The binder covers a largely hydrophobic surface where several helices meet an exposed strand edge on the Fe(2+) 2OG dioxygenase domain of a prolyl 4-hydroxylase alpha subunit-type protein from a marine metagenome. All structures and binding effects here come from computer modelling, with nothing measured.

Target sequence: MEEFNDLISCPTAHQVSYEIMHSGEMLYDLEQMTGISGLLPDPHLVGAGFSIFRDGSYLGPHYDFNWNDRLRLHRKLTSLLFITPGWKEEWGGHHELWTNSPDKDKNAKKAYSHVPLFNRFYIDENVKKGPYHAVSKVNCPDEVEGRCAIRFFYYISSSEYDPNDPPHKSIYTTNEYTHNKLYEEEYNKS

Starting 65-residue minibinder: MSLFERFLRYLSPYDDDDDDDDTVEVEEEDLDDDDNVYIFDFLSWVRARINARRRGGDPVTFRFR

This is the structural model for those sequences.
Amino acid sequence: MEEFNDLISCPTAHQVSYEIMHSGEMLYDLEQMTGISGLLPDPHLVGAGFSIFRDGSYLGPHYDFNWNDRLRLHRKLTSLLFITPGWKEEWGGHHELWTNSPDKDKNAKKAYSHVPLFNRFYIDENVKKGPYHAVSKVNCPDEVEGRCAIRFFYYISSSEYDPNDPPHKSIYTTNEYTHNKLYEEEYNKS
Amino acid sequence: MSLFERFLRYLSPYDDDDDDDDTVEVEEEDLDDDDNVYIFDFLSWVRARINARRRGGDPVTFRFR
């Protein structure tokens, strides 16, 4: 029986995945698919890479940075490649879009939920300030490593900040910091 | 071997599809205002790009639903 976790556990496979996601073929196809011209990758992988949410993990509503200072590029697309084989809806780990943070707006609600099924490539346009994302609590069997994804951002060229969307760093609710800090520490150590 | 074929080797246990089609099914969700979500099967896209390369780099076809 072959190992089903090769993509999850193999750094070389992660690197091949990154090369595909920032390839000319991917950029061209995303431009055709979305109608957005001038998409650019970040070869430095800021905020990008492999992530895992293990059993019991979650991430509350937040929204990501909109400006890459090093490249001077405005973030336009977020993509996720889900890579845990056999993932099931009842295990949670859903990628959620929220209308606002529940901590800031009592009327905040989950507007969209995507089951992170193996082999799904998910793309969203972060074109307005304030769309919040979350990862629902994971409840997976002990033999499953967790909800695994490779995240990659795409950018559009700008020589100046957009005056209608001033630069900001990622914004988290105070109750939902835990997993972003863990990811930052993990990536910074590698 | 192409980058795409190298990627398929890591997924060979899960890639049992003998599909020659260069069409990729895309699910699109129009959320409130300008928010759009697009979803497709990544292996389907990788195979479509391998097939396009075999035909001299023809475009991949997307079918929205």

The binder's first helix lies along target Leu7, Ala13, Val16 and Ile20. Its second strand pairs with the target strand around Phe121 and Ile123, and its second helix faces target Glu25, Met26 and Asp29.

Trial 1 makes F7I, D35E and R49K, and the modelled interaction is about as strong as in the starting design. In the first helix, Ile7 keeps target Val16 and Ile20 but loses Leu7 and Ser17. On the second strand, Glu35 trades a salt bridge with target Lys128 for contact with Val127, while Lys49 preserves the bridge to target Asp29. The starting design remains the running best.

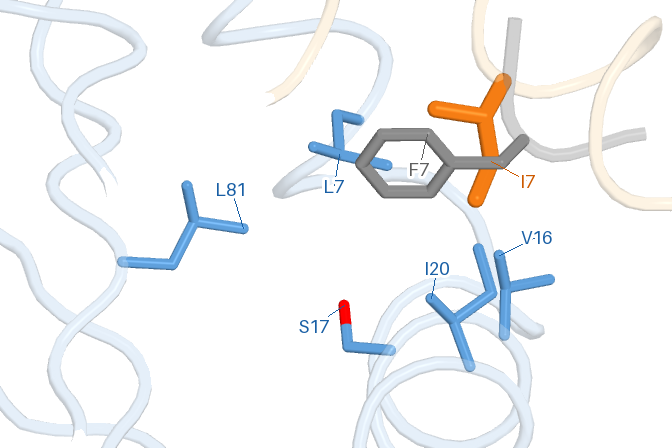
F7I near target Leu7, Val16, Ser17 and Ile20, with the old side chain gray, the new one orange and target residues blue. These views use one predicted model apiece and draw its polar contacts as dashes; some don't hold up in repeat predictions, and the text doesn't count them.

Trial 2, L3P with N36G, also leaves the modelled interaction about level and is set aside. The pose shifts, and binder position 3 moves from target Glu19 and Ile20 to Phe50 and Cys148. Gly36 retains the backbone hydrogen bond to target Glu125, which needs no side chain.

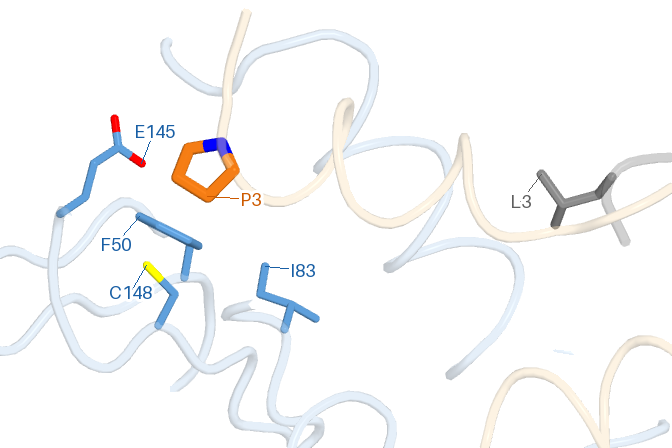
L3P with target Phe50, Ile83 and Cys148, the old binder laid onto the new pose.

Y38F, F40I and F64Y in trial 3 make no real difference to the modelled interaction and are not kept. Phe38 and Ile40 preserve their predecessors' contacts, including backbone bonds to target Ile123 and Phe121, so other hydrophobic residues apparently fit here. Tyr64, on the third strand, adds a hydrogen bond to the backbone of target Met33 without evident gain.

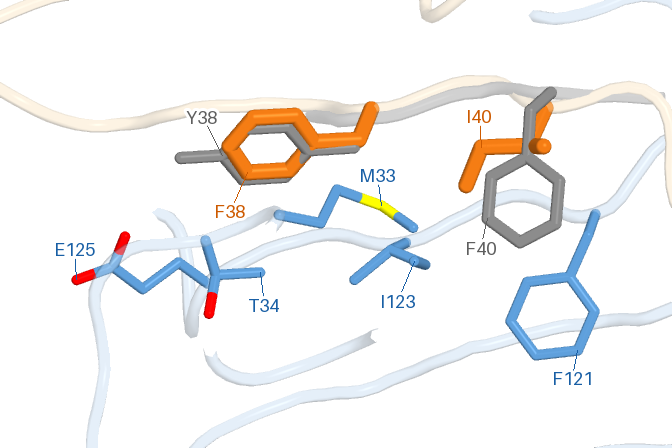
Y38F and F40I beside target Met33, Thr34, Phe121 and Ile123.

Trial 4 introduces D35G and R53Q, and the modelled interaction gets stronger. Both remove salt bridges: Gly35 gives up target Lys128 and only grazes Glu125 and Val127, while Gln53, in the second helix, merely brushes target Glu25. Binder Val60 gains contact with target Asp29. Exposed ion pairs often contribute little because water competes for them, but the contacts do not explain the gain. Both mutations enter the running best.

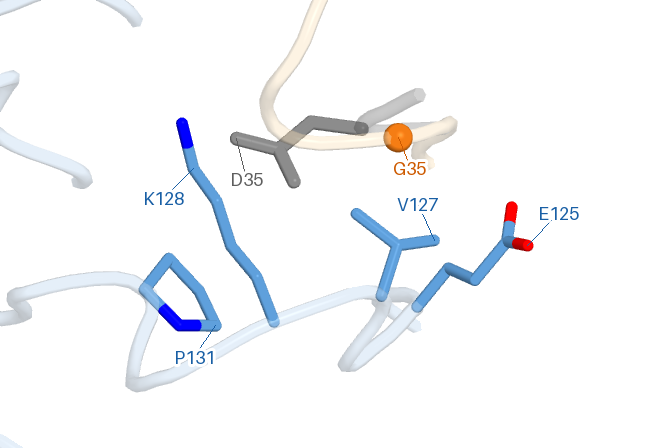
D35G near target Glu125, Val127 and Lys128.

With F4Y, I39V and W45F in trial 5, the modelled interaction holds steady, and the running best stands. Tyr4 adds a hydrogen bond to target Ser23, and the shorter Val39 still reaches target His114 and Tyr122. Phe45 loses target Ile20 and, having no donor, cannot hydrogen-bond to Asp29 as tryptophan does. Gains and losses may cancel.

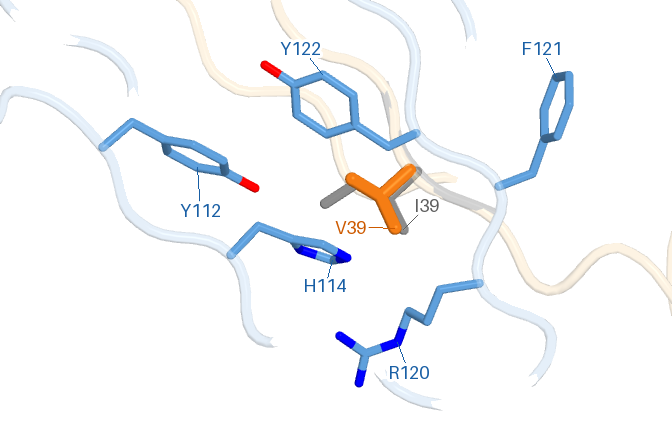
I39V among target His114, Arg120 and Tyr122.

Trial 6 pairs I39V with F40P, and the modelled interaction becomes far weaker. The binder cannot be placed reliably, and the pair is dropped. Since Val39 is tolerated in trial 5, proline is the likely cause. Binder Phe40 lies against target Met33 and Ile123 and pairs its backbone with Phe121, whereas proline lacks an amide hydrogen and distorts strands.

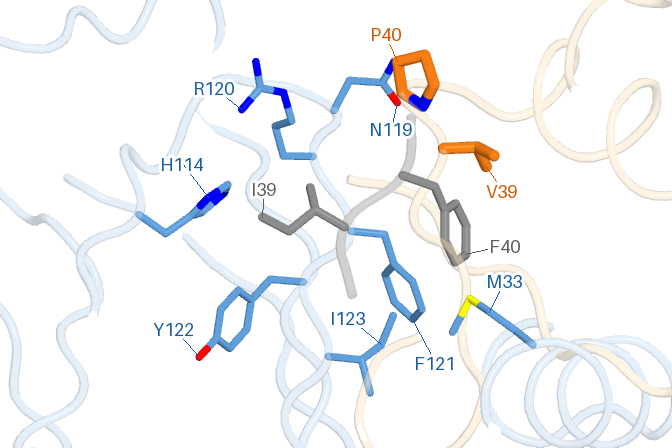
F40P and I39V laid onto the earlier pose, near target Met33, His114, Phe121 and Tyr122.

The modelled interaction is essentially unchanged by F7L and D17V in trial 7, so neither is retained. Like isoleucine before it, Leu7 of the binder holds target Val16 and Ile20 while losing Ser17, suggesting that an aliphatic side chain suffices. Loop position 17 stays clear of the target.

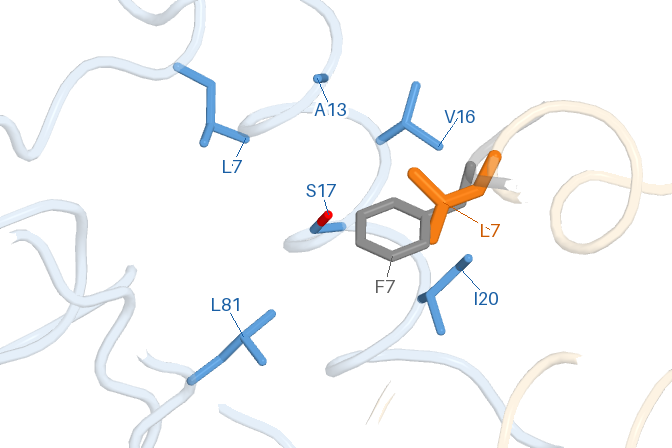
F7L beside target Val16, Ser17 and Ile20.

Trial 8 tests L3K and D15V, with no appreciable change in the modelled interaction. Lys3 keeps target Glu19 and Ile20, reaches Ser23 and forms a salt bridge with Glu25, while loop residue Val15 finds no lasting partner. The added ion pair brings no evident benefit, and the running best is unaltered.

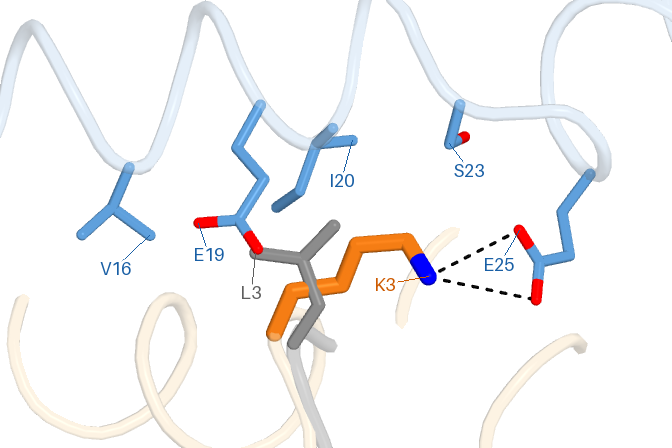
L3K near target Glu19, Ile20, Ser23 and Glu25.

In trial 9, Y38F and I39V give a modelled interaction on a par with the running best, which stays. Phe38 reproduces the tyrosine's contacts with target Met33, Thr34 and Ile123, so the hydroxyl looks dispensable. Val39 keeps target His114 and Tyr122 and also meets Arg120.

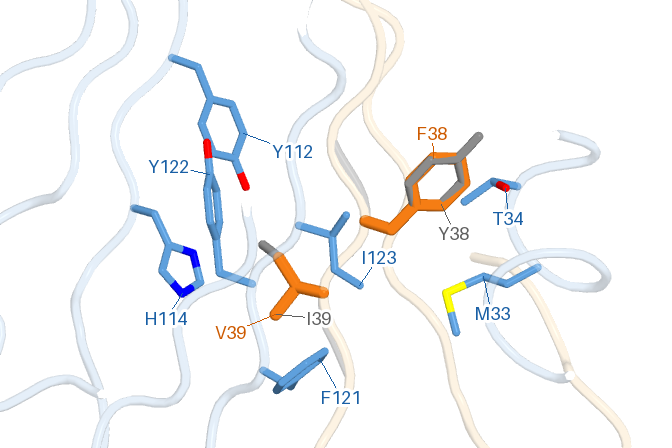
Y38F and I39V with target Met33, Thr34, His114, Tyr122 and Ile123.

L11F, D19S and W45Y together strengthen the modelled interaction in trial 10. In the first helix, Leu11 touches only target Leu7, whereas Phe11 reaches Ala13, Ile83 and Phe118, plausibly filling a hydrophobic hollow more completely. Tyr45 loses target Ile20 but stays against Met26 and maintains the hydrogen bond to Asp29. Loop residue Ser19 makes no persistent contact. No mutation is isolated, and all three are carried forward.

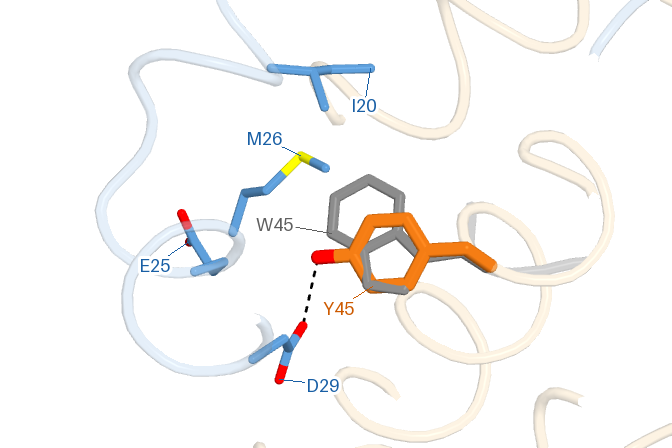
W45Y near target Ile20, Met26 and Asp29.

Trial 11 combines F4Y with L31V, and the modelled interaction neither strengthens nor weakens. Tyr4 hydrogen-bonds to target Ser23 and Glu25, and Val31, on the first strand, adds target Leu97 and Ala111 to its Tyr112 contact. The new hydrogen bonds may simply replace bonds to water. Neither mutation is adopted.

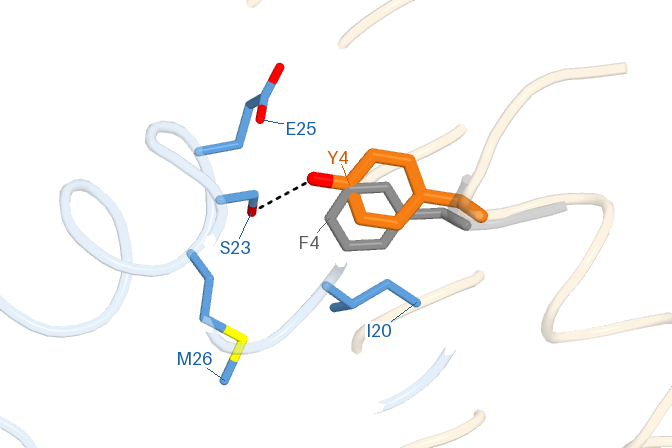
F4Y beside target Ile20, Ser23 and Glu25.

A stronger modelled interaction follows from D41S and F42M in trial 12. Where binder Asp41 only skims target Asn119, Ser41 hydrogen-bonds to it. Met42, at the start of the second helix, exchanges target Ile20 for Met21, keeps Met26, Leu81 and Phe121, and gains a further backbone bond to Asn119. A flexible side chain may settle better into this pocket, though the two effects cannot be separated. This becomes the running best.

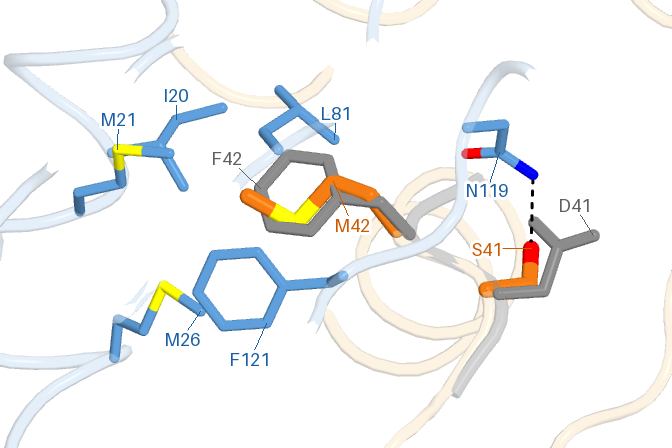
F42M and D41S among target Met21, Met26, Leu81, Asn119 and Phe121.

Trial 13 makes Y14M and V60N, and the modelled interaction gets weaker. Tyr14, late in the first helix, hydrogen-bonds to the backbone of target Glu3 and rests against target Phe4, Leu7, Pro85 and Phe118; Met14 holds none of them. Loop residue Asn60 leaves target Asp29 to hydrogen-bond with Tyr28, and bonds from binder Ser41 and Met42 to target Asn119 are lost. The missing ring is a plausible cause, and both mutations are discarded.

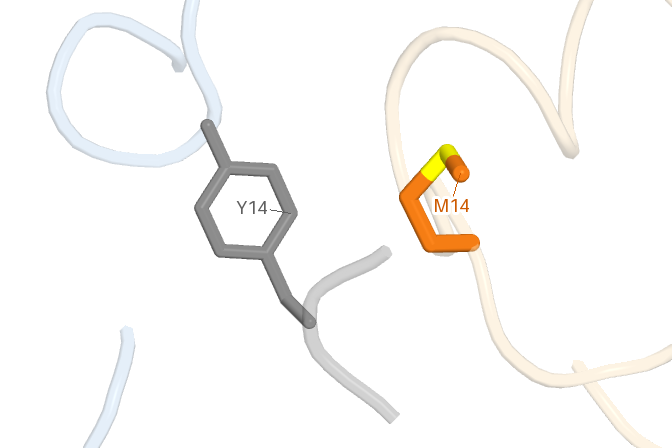
Y14M with the old binder laid onto the new pose and no target residue close enough to draw.

After Y14W and V37I in trial 14, the modelled interaction stays comparable, and the running best is kept. Trp14 loses target Glu3 and Phe4 but still covers Leu7, Pro85 and Phe118, which suggests that a ring matters more than the hydroxyl. On the second strand, Ile37 extends from target Tyr122 to Leu97 and Tyr112, possibly offsetting some loss.

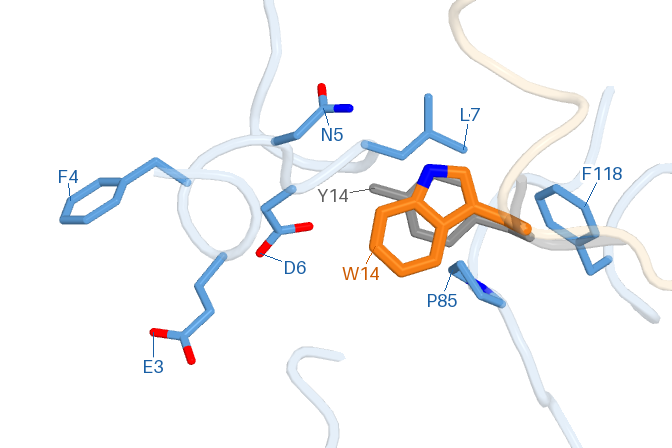
Y14W near target Glu3, Phe4, Leu7, Pro85 and Phe118.

Trial 15 brings D15Q, V46Y and F64Y, which weaken the modelled interaction and are left behind. Gln15 loses a faint contact with target Phe118 and Asn119, Tyr46 presses on target Ile20 where valine hardly reaches, and Tyr64 again bonds to the target's Met33 backbone. Meanwhile binder Arg6 loses target Val16, and Phe11 loses target Ala13 and Ile83. Since Tyr64 is tolerated in trial 3, one reading is that the bulky Tyr46 displaces the first helix.

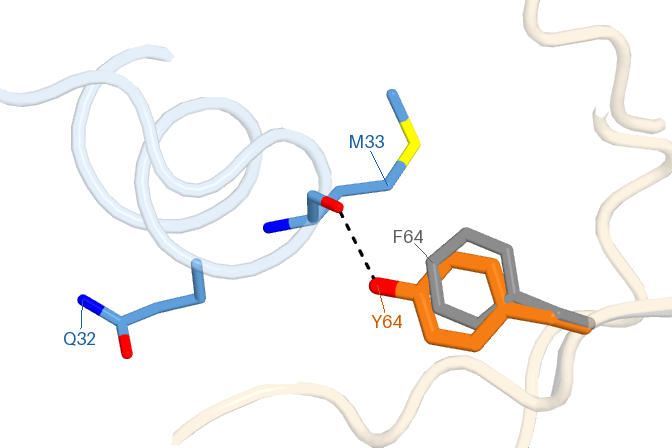
F64Y beside target Gln32 and Met33.

For L31H and P59V in trial 16, the modelled interaction is much the same, and neither is taken up. His31 keeps target Tyr112 but loses Leu97, while binder Glu29 turns from target Tyr112 to hydrogen-bond with His114. Loop residue Val59 gives up a marginal contact with target Tyr28. These peripheral positions seem permissive.

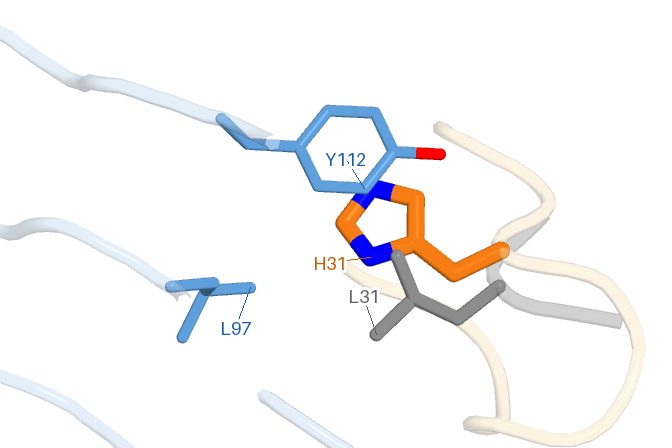
L31H near target Leu97 and Tyr112.

Trial 17 applies Y10V, G35W and V46Y, leaving the modelled interaction far weaker. Of target Cys10, Thr12, Ala13 and Val16, all covered by binder Tyr10, valine keeps only Ala13. Trp35 reaches target Leu97, Val127 and Pro131, and Tyr46 again meets target Ile20. The pose shifts, with binder Arg6 and Phe11 losing contacts much as in trial 15. That repetition casts suspicion on Tyr46, although either other mutation could contribute. None is kept.

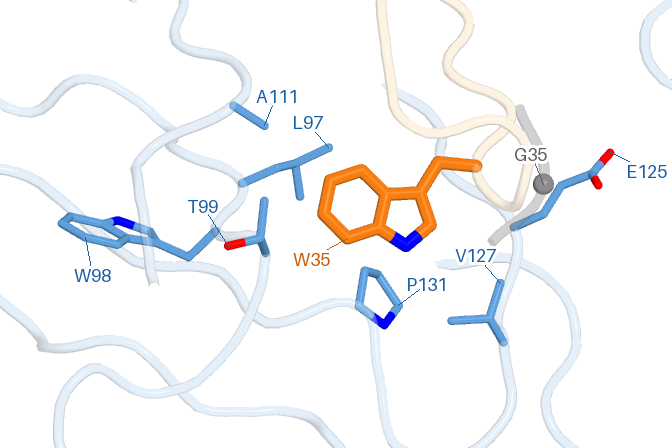
G35W near target Leu97, Val127 and Pro131.

With I39D, F40V and Q53E in trial 18, the modelled interaction weakens drastically, and no dependable placement emerges. Aspartate is a poor strand former and puts a charge where isoleucine lies against target His114, Arg120 and Tyr122. Val40 may be too small to replace phenylalanine against target Leu30, Met33 and Phe121, and Glu53 could repel target Glu25. Their shares are unresolved, and all are rejected.

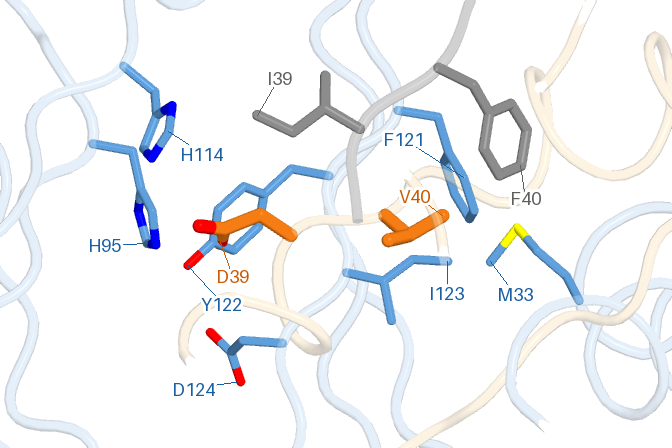
F40V and I39D laid onto the earlier pose, near target Met33, His114, Phe121 and Tyr122.

The best design overall comes from trial 12 and carries L11F, D19S, D35G, D41S, F42M, W45Y and R53Q. Its modelled interaction is far stronger than the starting design's, and its interface is predicted with confidence.

Final sequence: MSLFERFLRYFSPYDDDDSDDDTVEVEEEDLDDDGNVYIFSMLSYVRARINAQRRGGDPVTFRFR

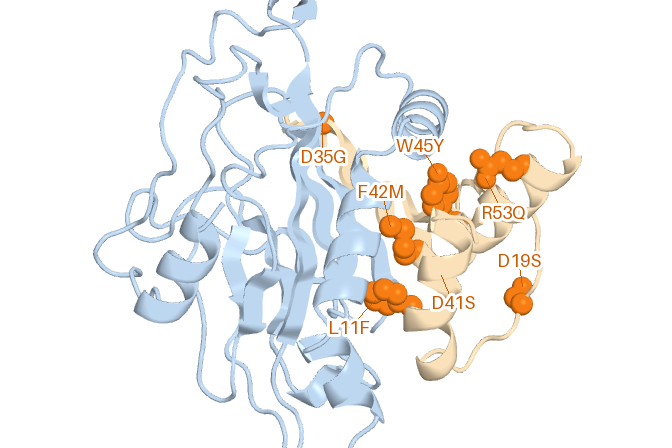
The final complex, with the target pale blue, the binder pale orange and side chains that differ from the start as orange spheres.

The predictions favor a binder whose backbone at positions 36, 38, 40 and 42 pairs with target Glu125, Ile123, Phe121 and Asn119. Binder positions 38 to 40 suit hydrophobic side chains: tyrosine or phenylalanine at 38, isoleucine or valine at 39, and phenylalanine or isoleucine at 40. Serine at 41 with methionine at 42 is favored around target Asn119 and the Met21, Met26 and Leu81 pocket.

In the binder's first helix, the predictions favor a hydrophobic residue at 7 and aromatic rings at 10, 11 and 14, covering the target from Val16 to Phe118. In the second, tyrosine at 45 and a positive charge at 49 complement target Asp29, while small Gly35 and neutral Gln53 do well as a pair. Extra hydrogen bonds and salt bridges at the rim bring little predicted benefit. The clearest thing to avoid is proline at 40. Aspartate at 39, valine at 40 or 10, methionine at 14, and bulky rings at 35 or 46 also warrant caution, though each appears only alongside other mutations.